Shaping a minibinder against phosphinothricin N-acetyltransferase

How does a small protein grip a surface where exposed hydrophobic side chains lie among acids and bare backbone groups? It has to cover the greasy parts while giving the polar parts something in exchange for the water they lose. That was the problem at this site on a bacterial phosphinothricin N-acetyltransferase. Every structure and every effect on binding described here was predicted by computation, not measured.

The target sequence was: MIRTATVQDAEAISLIYNHYIANTVITFEEELVTSDDIASRIKATQAAGLPWLVAEDNKKVLGYAYASPWKSRSAYQFSVETSVYLAPDASRKGWGSQLYQALFIQLKATEVRTVIGGIALPNPASIALHEKLGMQKSAHFSEVGYKFNQWVDVGYWQKRLV

The starting binder, 80 residues long, was: SRDFIDQGVWIMKSMNPSKLARYAEQFFAEAKTLRAKEAEAGESGELTDEERATLTALAKEVAERAGDPDLEARLLKRLD

In silico complex, binder last:
């Protein structure tokens, strides 16, 4: 099921996110996080009126999604970046779609009108997910990330919420 | 808590052996920290025998997969 995260989910979320930090270029964070770090991020996101959701099955957190402000200057206030992460063993591709669908429904109930997803490239699965949700590619930044001694491109997909 | 340990074991099964040591060291440190927080909340601050057995077996398995003979001792030291 998809539900709102609480700070009690921070333990499970930190374990998922640390996998991506340690093993992948999917996030550009390089320092592992603690559950307290994640709890603080959940609190800050929800205090800003933005959603943080988890996918849970059999008392196990299989993934999460959240929105964050696109940029700090006030003219960006109706634009958010969305992020989704799945536990590496969660083989169902439908969880990412369910998380994002629920996230977009909650964002439509806010004043947010633009959602943006950044994708470290190549990532055909993430591209397919974003496009399935009706997002379109709007930017490609060559070699803007550097991790594991390799340069990484980032593409951006976006959607207007109606 | 036990749910934290079980989920960490589950995630580490799928990890690349070359990345496993760094992840495991953070995981063992966090397991200790969460027990200290539980003690402050009036619960037992000690690992159960079952939890300790699980983490001990995990430390051995992780050290073997990572090809790092000193890792097992480093991980178990985190539980002290």

The binder's first helix lay against target E11, L15 and the strand from K60 to L62. Its second helix ran past target L15, N18 and H19 and along the stretch from E30 to D36.

We begin with T33R, in the second helix, where the threonine had no lasting contact with the target. The replacement was expected to enhance affinity, and this design became the current lead. Arginine made a hydrogen bond to target S35 and a salt bridge with D36, so length and positive charge probably let it use an acid that threonine could not reach.

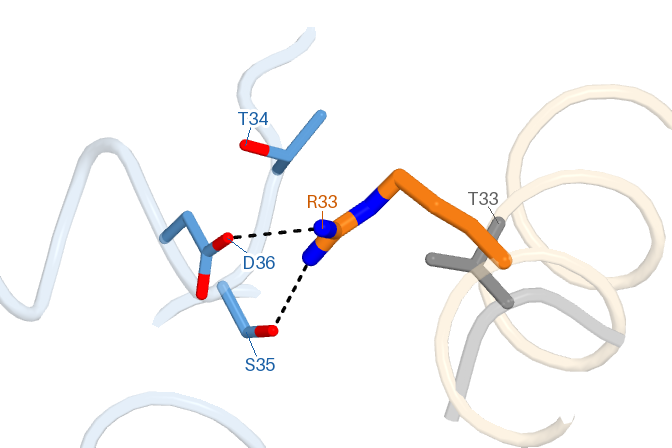
T33R beside target T34, S35 and D36, with the old side chain gray, the new one orange and target residues blue. Here and below, any dashes link polar atoms that lie close in one sampled model; some don't hold up in repeat predictions, and the text doesn't count them.

One turn back came E30P. This binder glutamate rested on target T34 and hydrogen-bonded to both the backbone and side chain of S35. The variant came out far behind in the prediction and was dropped. It could not be placed reliably on the target. Proline cannot supply those side-chain bonds, and it may also have distorted the helix.

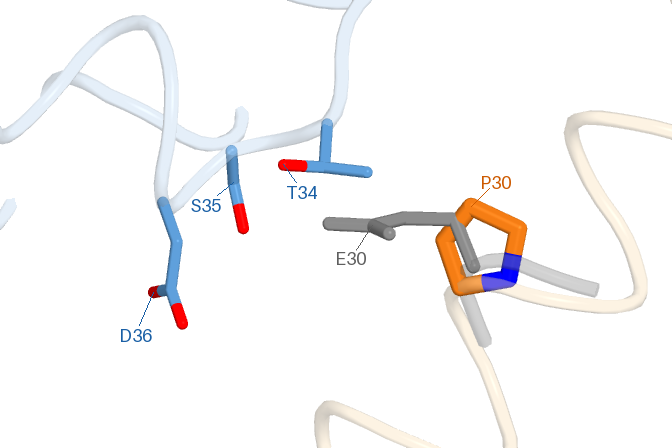
E30P overlaid on the earlier design's pose, near target T34, S35 and D36.

The next step was Q26F, also in the second helix, where glutamine touched target L32 and hydrogen-bonded to the backbone of V33. This was expected to enhance affinity greatly, and it was kept. The ring gave up the bond but lay across target L32, V33 and T34, while binder S1 gained a hydrogen bond to target E11. Covering this loop with a broad nonpolar face was apparently worth more than the lost bond.

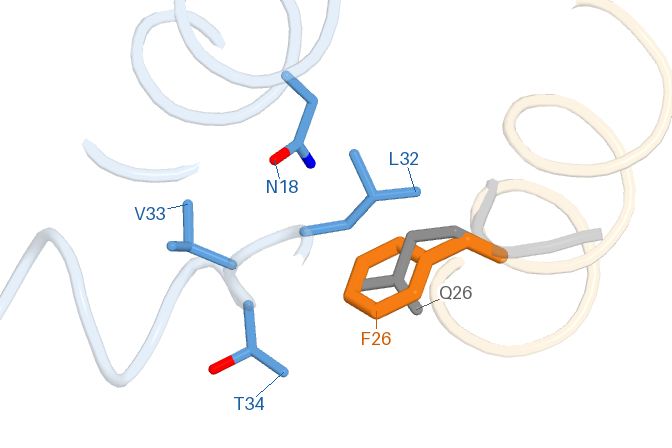
Q26F with target N18, L32, V33 and T34.

F26L/F27W/K37Y then changed that ring, the neighbouring ring on target L15, and the lysine paired with target D36. The combination fell far behind in the prediction, leaving the current lead in place. No dependable bound arrangement emerged. Less coverage of the loop, crowding at L15 or the missing charge could each have contributed.

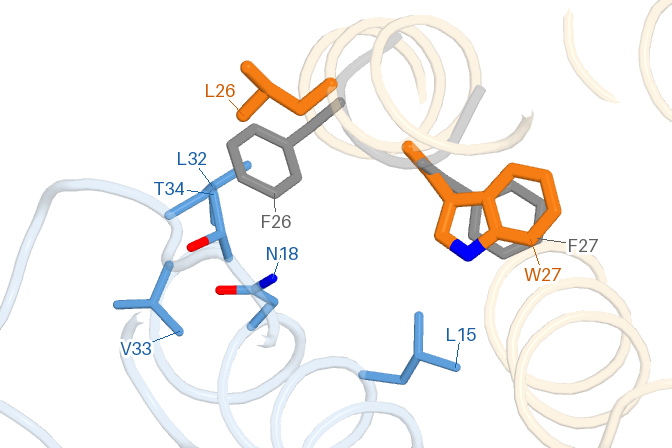
F26L/F27W overlaid on the earlier design's pose, with target L15, N18 and L32 to T34.

D3S/Q7Y/K19Q involved both helices. In the first, binder D3 had no regular partner, while Q7 touched target A12 and L15 and hydrogen-bonded to the V61 backbone. In the second, K19 lay against target N23 and F148. The trio came out ahead in the prediction and was carried forward. Y7 preserved the glutamine's contacts and added packing on target I16, K60 and V61. S3 grazed target E11, and Q19 left F148 but made a backbone hydrogen bond to N23. Elsewhere, binder M15, Y23 and R33 settled against target H19, L15 and T34, respectively. The tyrosine's wider reach is a plausible explanation, but it was not tested alone.

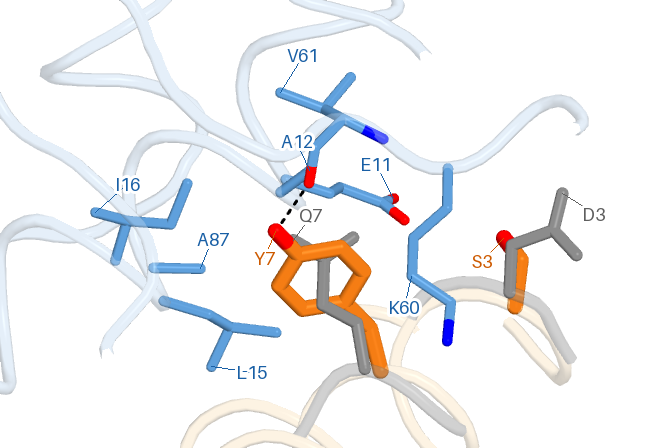
D3S/Q7Y with target E11, A12, L15, I16, K60 and V61.

Early in the second helix, R22W replaced an arginine that hydrogen-bonded to the backbone of target E30 and leaned on L32. It was expected to reduce affinity sharply and was set aside. Tryptophan touched target A22 and L32, but the bond disappeared, as did contacts made by binder M15, R33 and K37. The bulky ring may have both removed a polar anchor and nudged the helix.

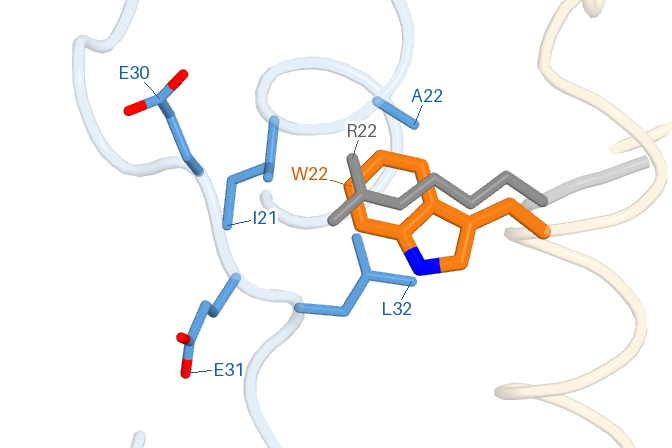
R22W with target I21, A22 and E30 to L32.

N16K/E40A/A59I altered the binder's connecting loop, second helix and third helix, all at positions without sustained target contact. This design came out behind in the prediction and was not kept. The new residues did not engage the target either. Binder I11 and Q19 gained some packing while Y7, R33 and K37 lost some, which suggests an indirect effect on how the binder sat.

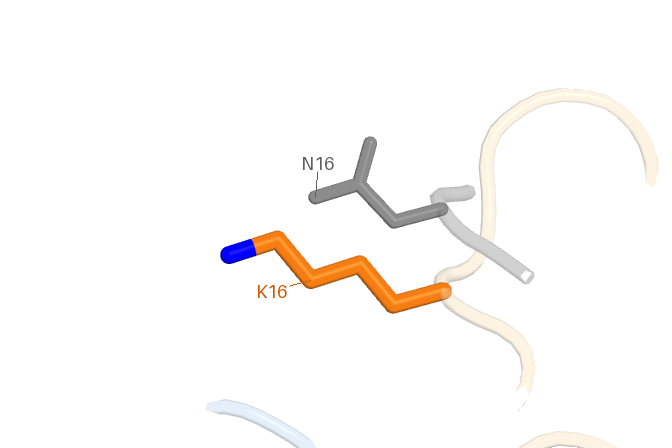
N16K, with no target residue near enough to draw.

In N16K/E38A, the same loop replacement was paired with the removal of a second-helix glutamate that also lacked a steady partner. The pair was expected to enhance affinity and joined the current lead. Neither new residue held on to the target, so contacts do not explain the gain. A more positive binder might suit this acidic site, although the previous step shifted charge the same way and lost ground.

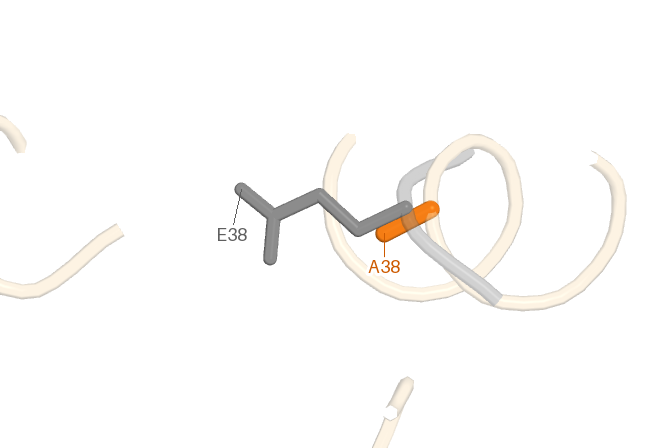
E38A, with no target residue near enough to draw.

Next, S3N/Y7Q/F27Y changed the serine brushing target E11, the tyrosine spanning target A12 and V61, and the phenylalanine on target L15. The prediction put it about level with the current lead, which stayed. N3 lost touch with the target, Q7 resumed its smaller footprint, and Y27 remained on L15. New packing by binder I11 on target L15 and I16, and by binder L34 on target E11, may have offset the losses.

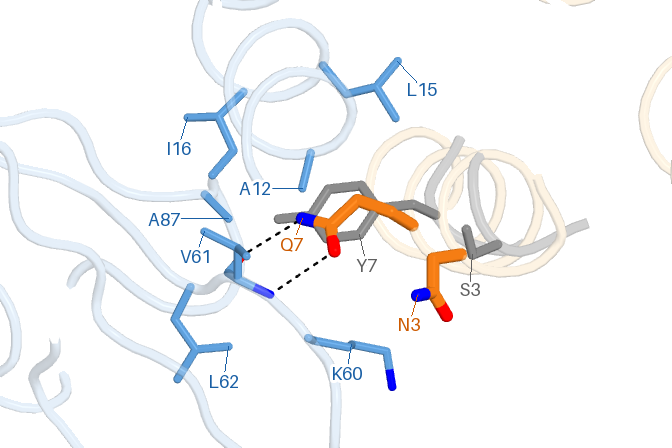
S3N/Y7Q with target A12, L15, I16 and K60 to L62.

Y23Q replaced a second-helix tyrosine that lay against target L15, N18 and H19 and hydrogen-bonded to the L15 backbone. It came out far behind in the prediction and was discarded. With no trustworthy placement to inspect, we can only infer that a flexible amide was a poor substitute for a ring against this target helix.

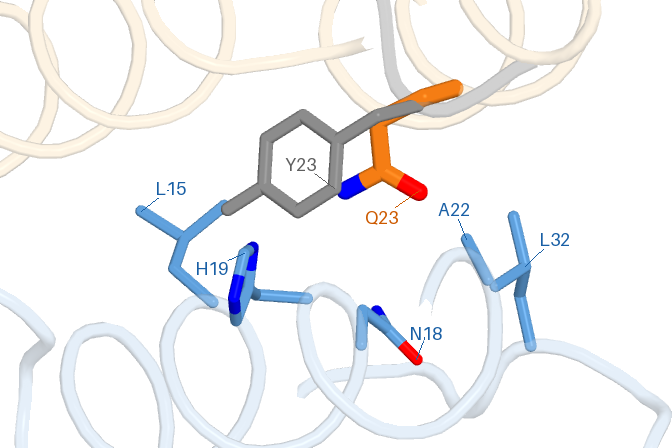
Y23Q with target L15, N18, H19, A22 and L32.

Y23W put a larger ring in place of the same tyrosine. A large reduction in affinity was expected, so tyrosine stayed. Tryptophan retained the backbone bond and touched target L15 and H19, but lost N18, and binder M15 came away from H19. The hydrogen bond evidently was not enough without a ring of suitable shape.

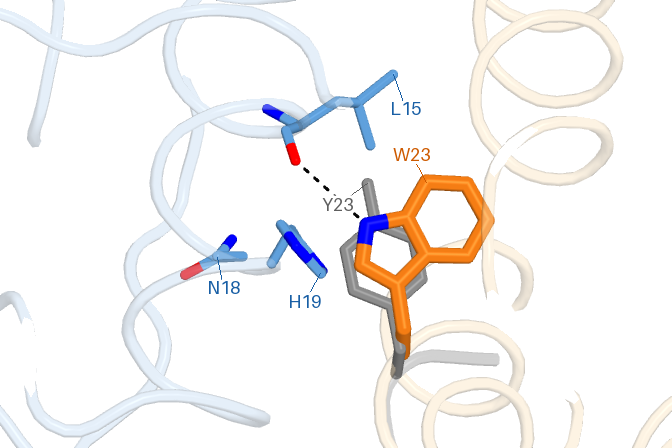
Y23W with target L15, N18 and H19.

Y7Q/E30Q/K37R changed the first-helix tyrosine by target V61, the glutamate bonded to target S35, and the lysine bridging to target D36. In the prediction it landed far behind the current lead and went no further. R37 kept the salt bridge, but Q7 covered less, Q30 lost the bond to the S35 backbone, and binder R33 let go of target T34 and D36. Since Y7Q had been tolerated in other company, suspicion falls on the lost carboxylate, though this step did not isolate it.

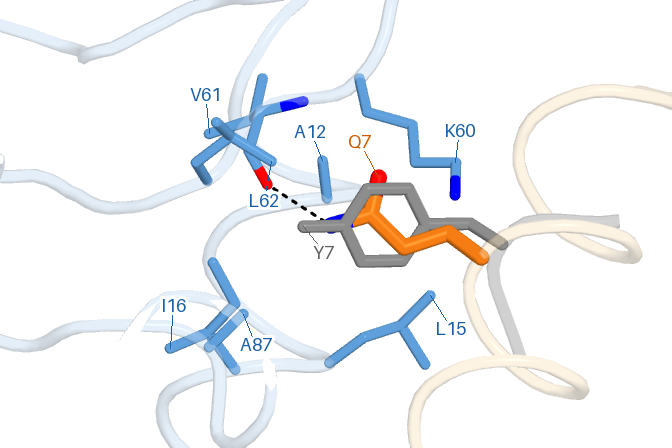
Y7Q with target A12, L15, I16 and K60 to L62.

E30M changed only that binder glutamate, with its hold on target T34 and S35. It was expected to reduce affinity greatly and was not adopted. Methionine still rested on T34 but made no hydrogen bonds to S35. Because methionine sits comfortably in helices, the missing bonds are the likely cause, consistent with the proline and glutamine variants.

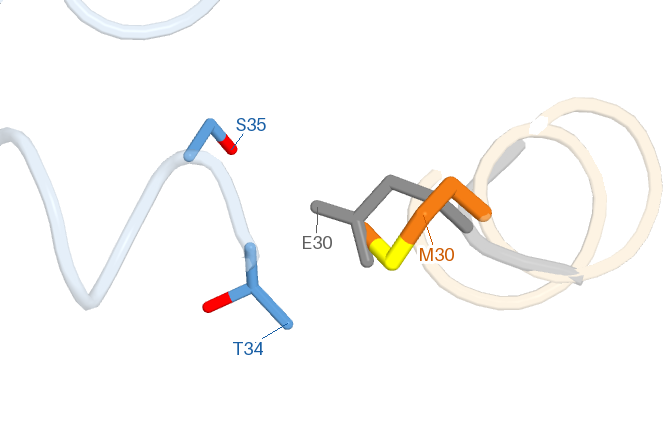
E30M with target T34 and S35.

Y23F removed just the hydroxyl through which the binder's tyrosine bonded to the target L15 backbone. This variant came out behind in the prediction, and the current lead stood. The ring still touched target L15, N18 and H19. The penalty was milder than with glutamine or tryptophan, suggesting that ring fit mattered most and the hydroxyl added to it.

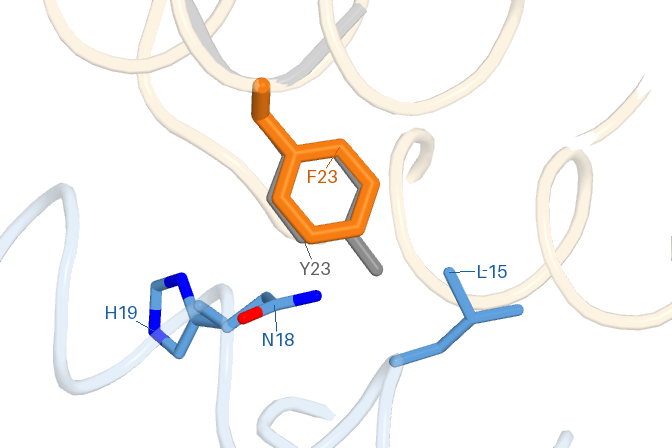
Y23F with target L15, N18 and H19.

R22L exchanged the arginine that reached target L32 and the target E30 backbone for a shorter, nonpolar residue. The replacement was expected to reduce affinity, so arginine remained. Leucine only skimmed L32 and offered no hydrogen bond. Both replacements here lost that bond, and leucine perhaps cost less than tryptophan because it disturbed its surroundings less.

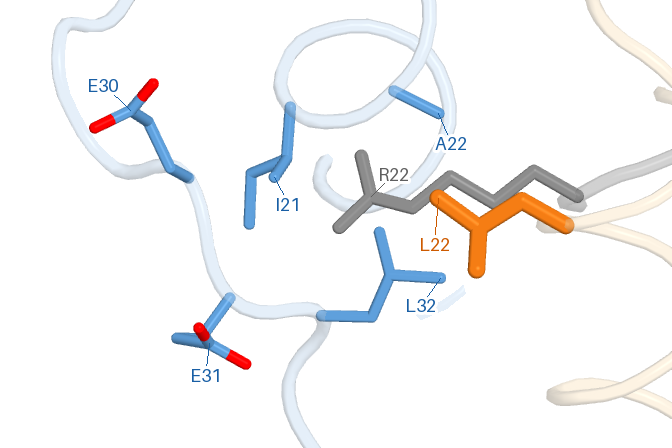
R22L with target I21, A22 and E30 to L32.

The best design overall carried D3S/Q7Y/N16K/K19Q/Q26F/T33R/E38A. It came out far ahead of the start in the prediction, with a confidently modelled interface.

Its sequence was: SRSFIDYGVWIMKSMKPSQLARYAEFFFAEAKRLRAKAAEAGESGELTDEERATLTALAKEVAERAGDPDLEARLLKRLD

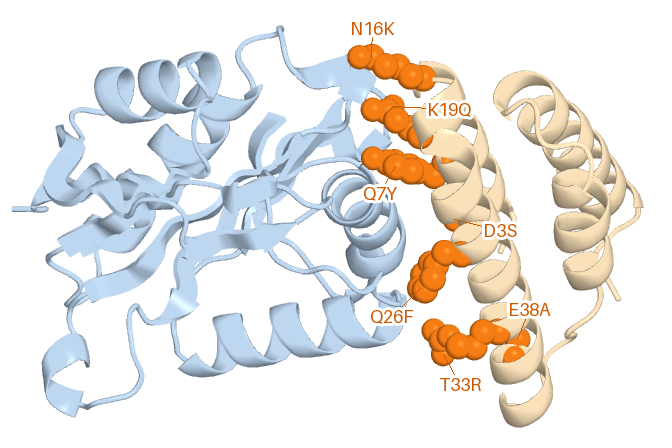
The final complex, with the target pale blue, the binder pale orange and side chains that differ from the start as orange spheres.

So what does this target want? The predictions favored aromatic rings in the middle of the binder's second helix: phenylalanine at 26 over target L32 to T34, and tyrosine at 23 against target L15, N18 and H19, with its hydroxyl bonded to the backbone. Around them they favored polar anchors: arginine at 22 for the target E30 backbone, glutamate at 30 for target S35, and positive residues at 33 and 37 for target D36, with the evidence clearer for 33. Binder F4, Y7, W10 and F27 covered the patch around target L15 and the nearby strand, though none was tested alone, and glutamine at 7 was tolerated in one combination. The predictions argued against proline or methionine at 30, nonpolar residues at 22, and enlarging or removing the ring at 23. Trading a hydrogen bond for nonpolar surface was favored at 26, where the ring covered more of the target, and disfavored at 22, 23 and 30.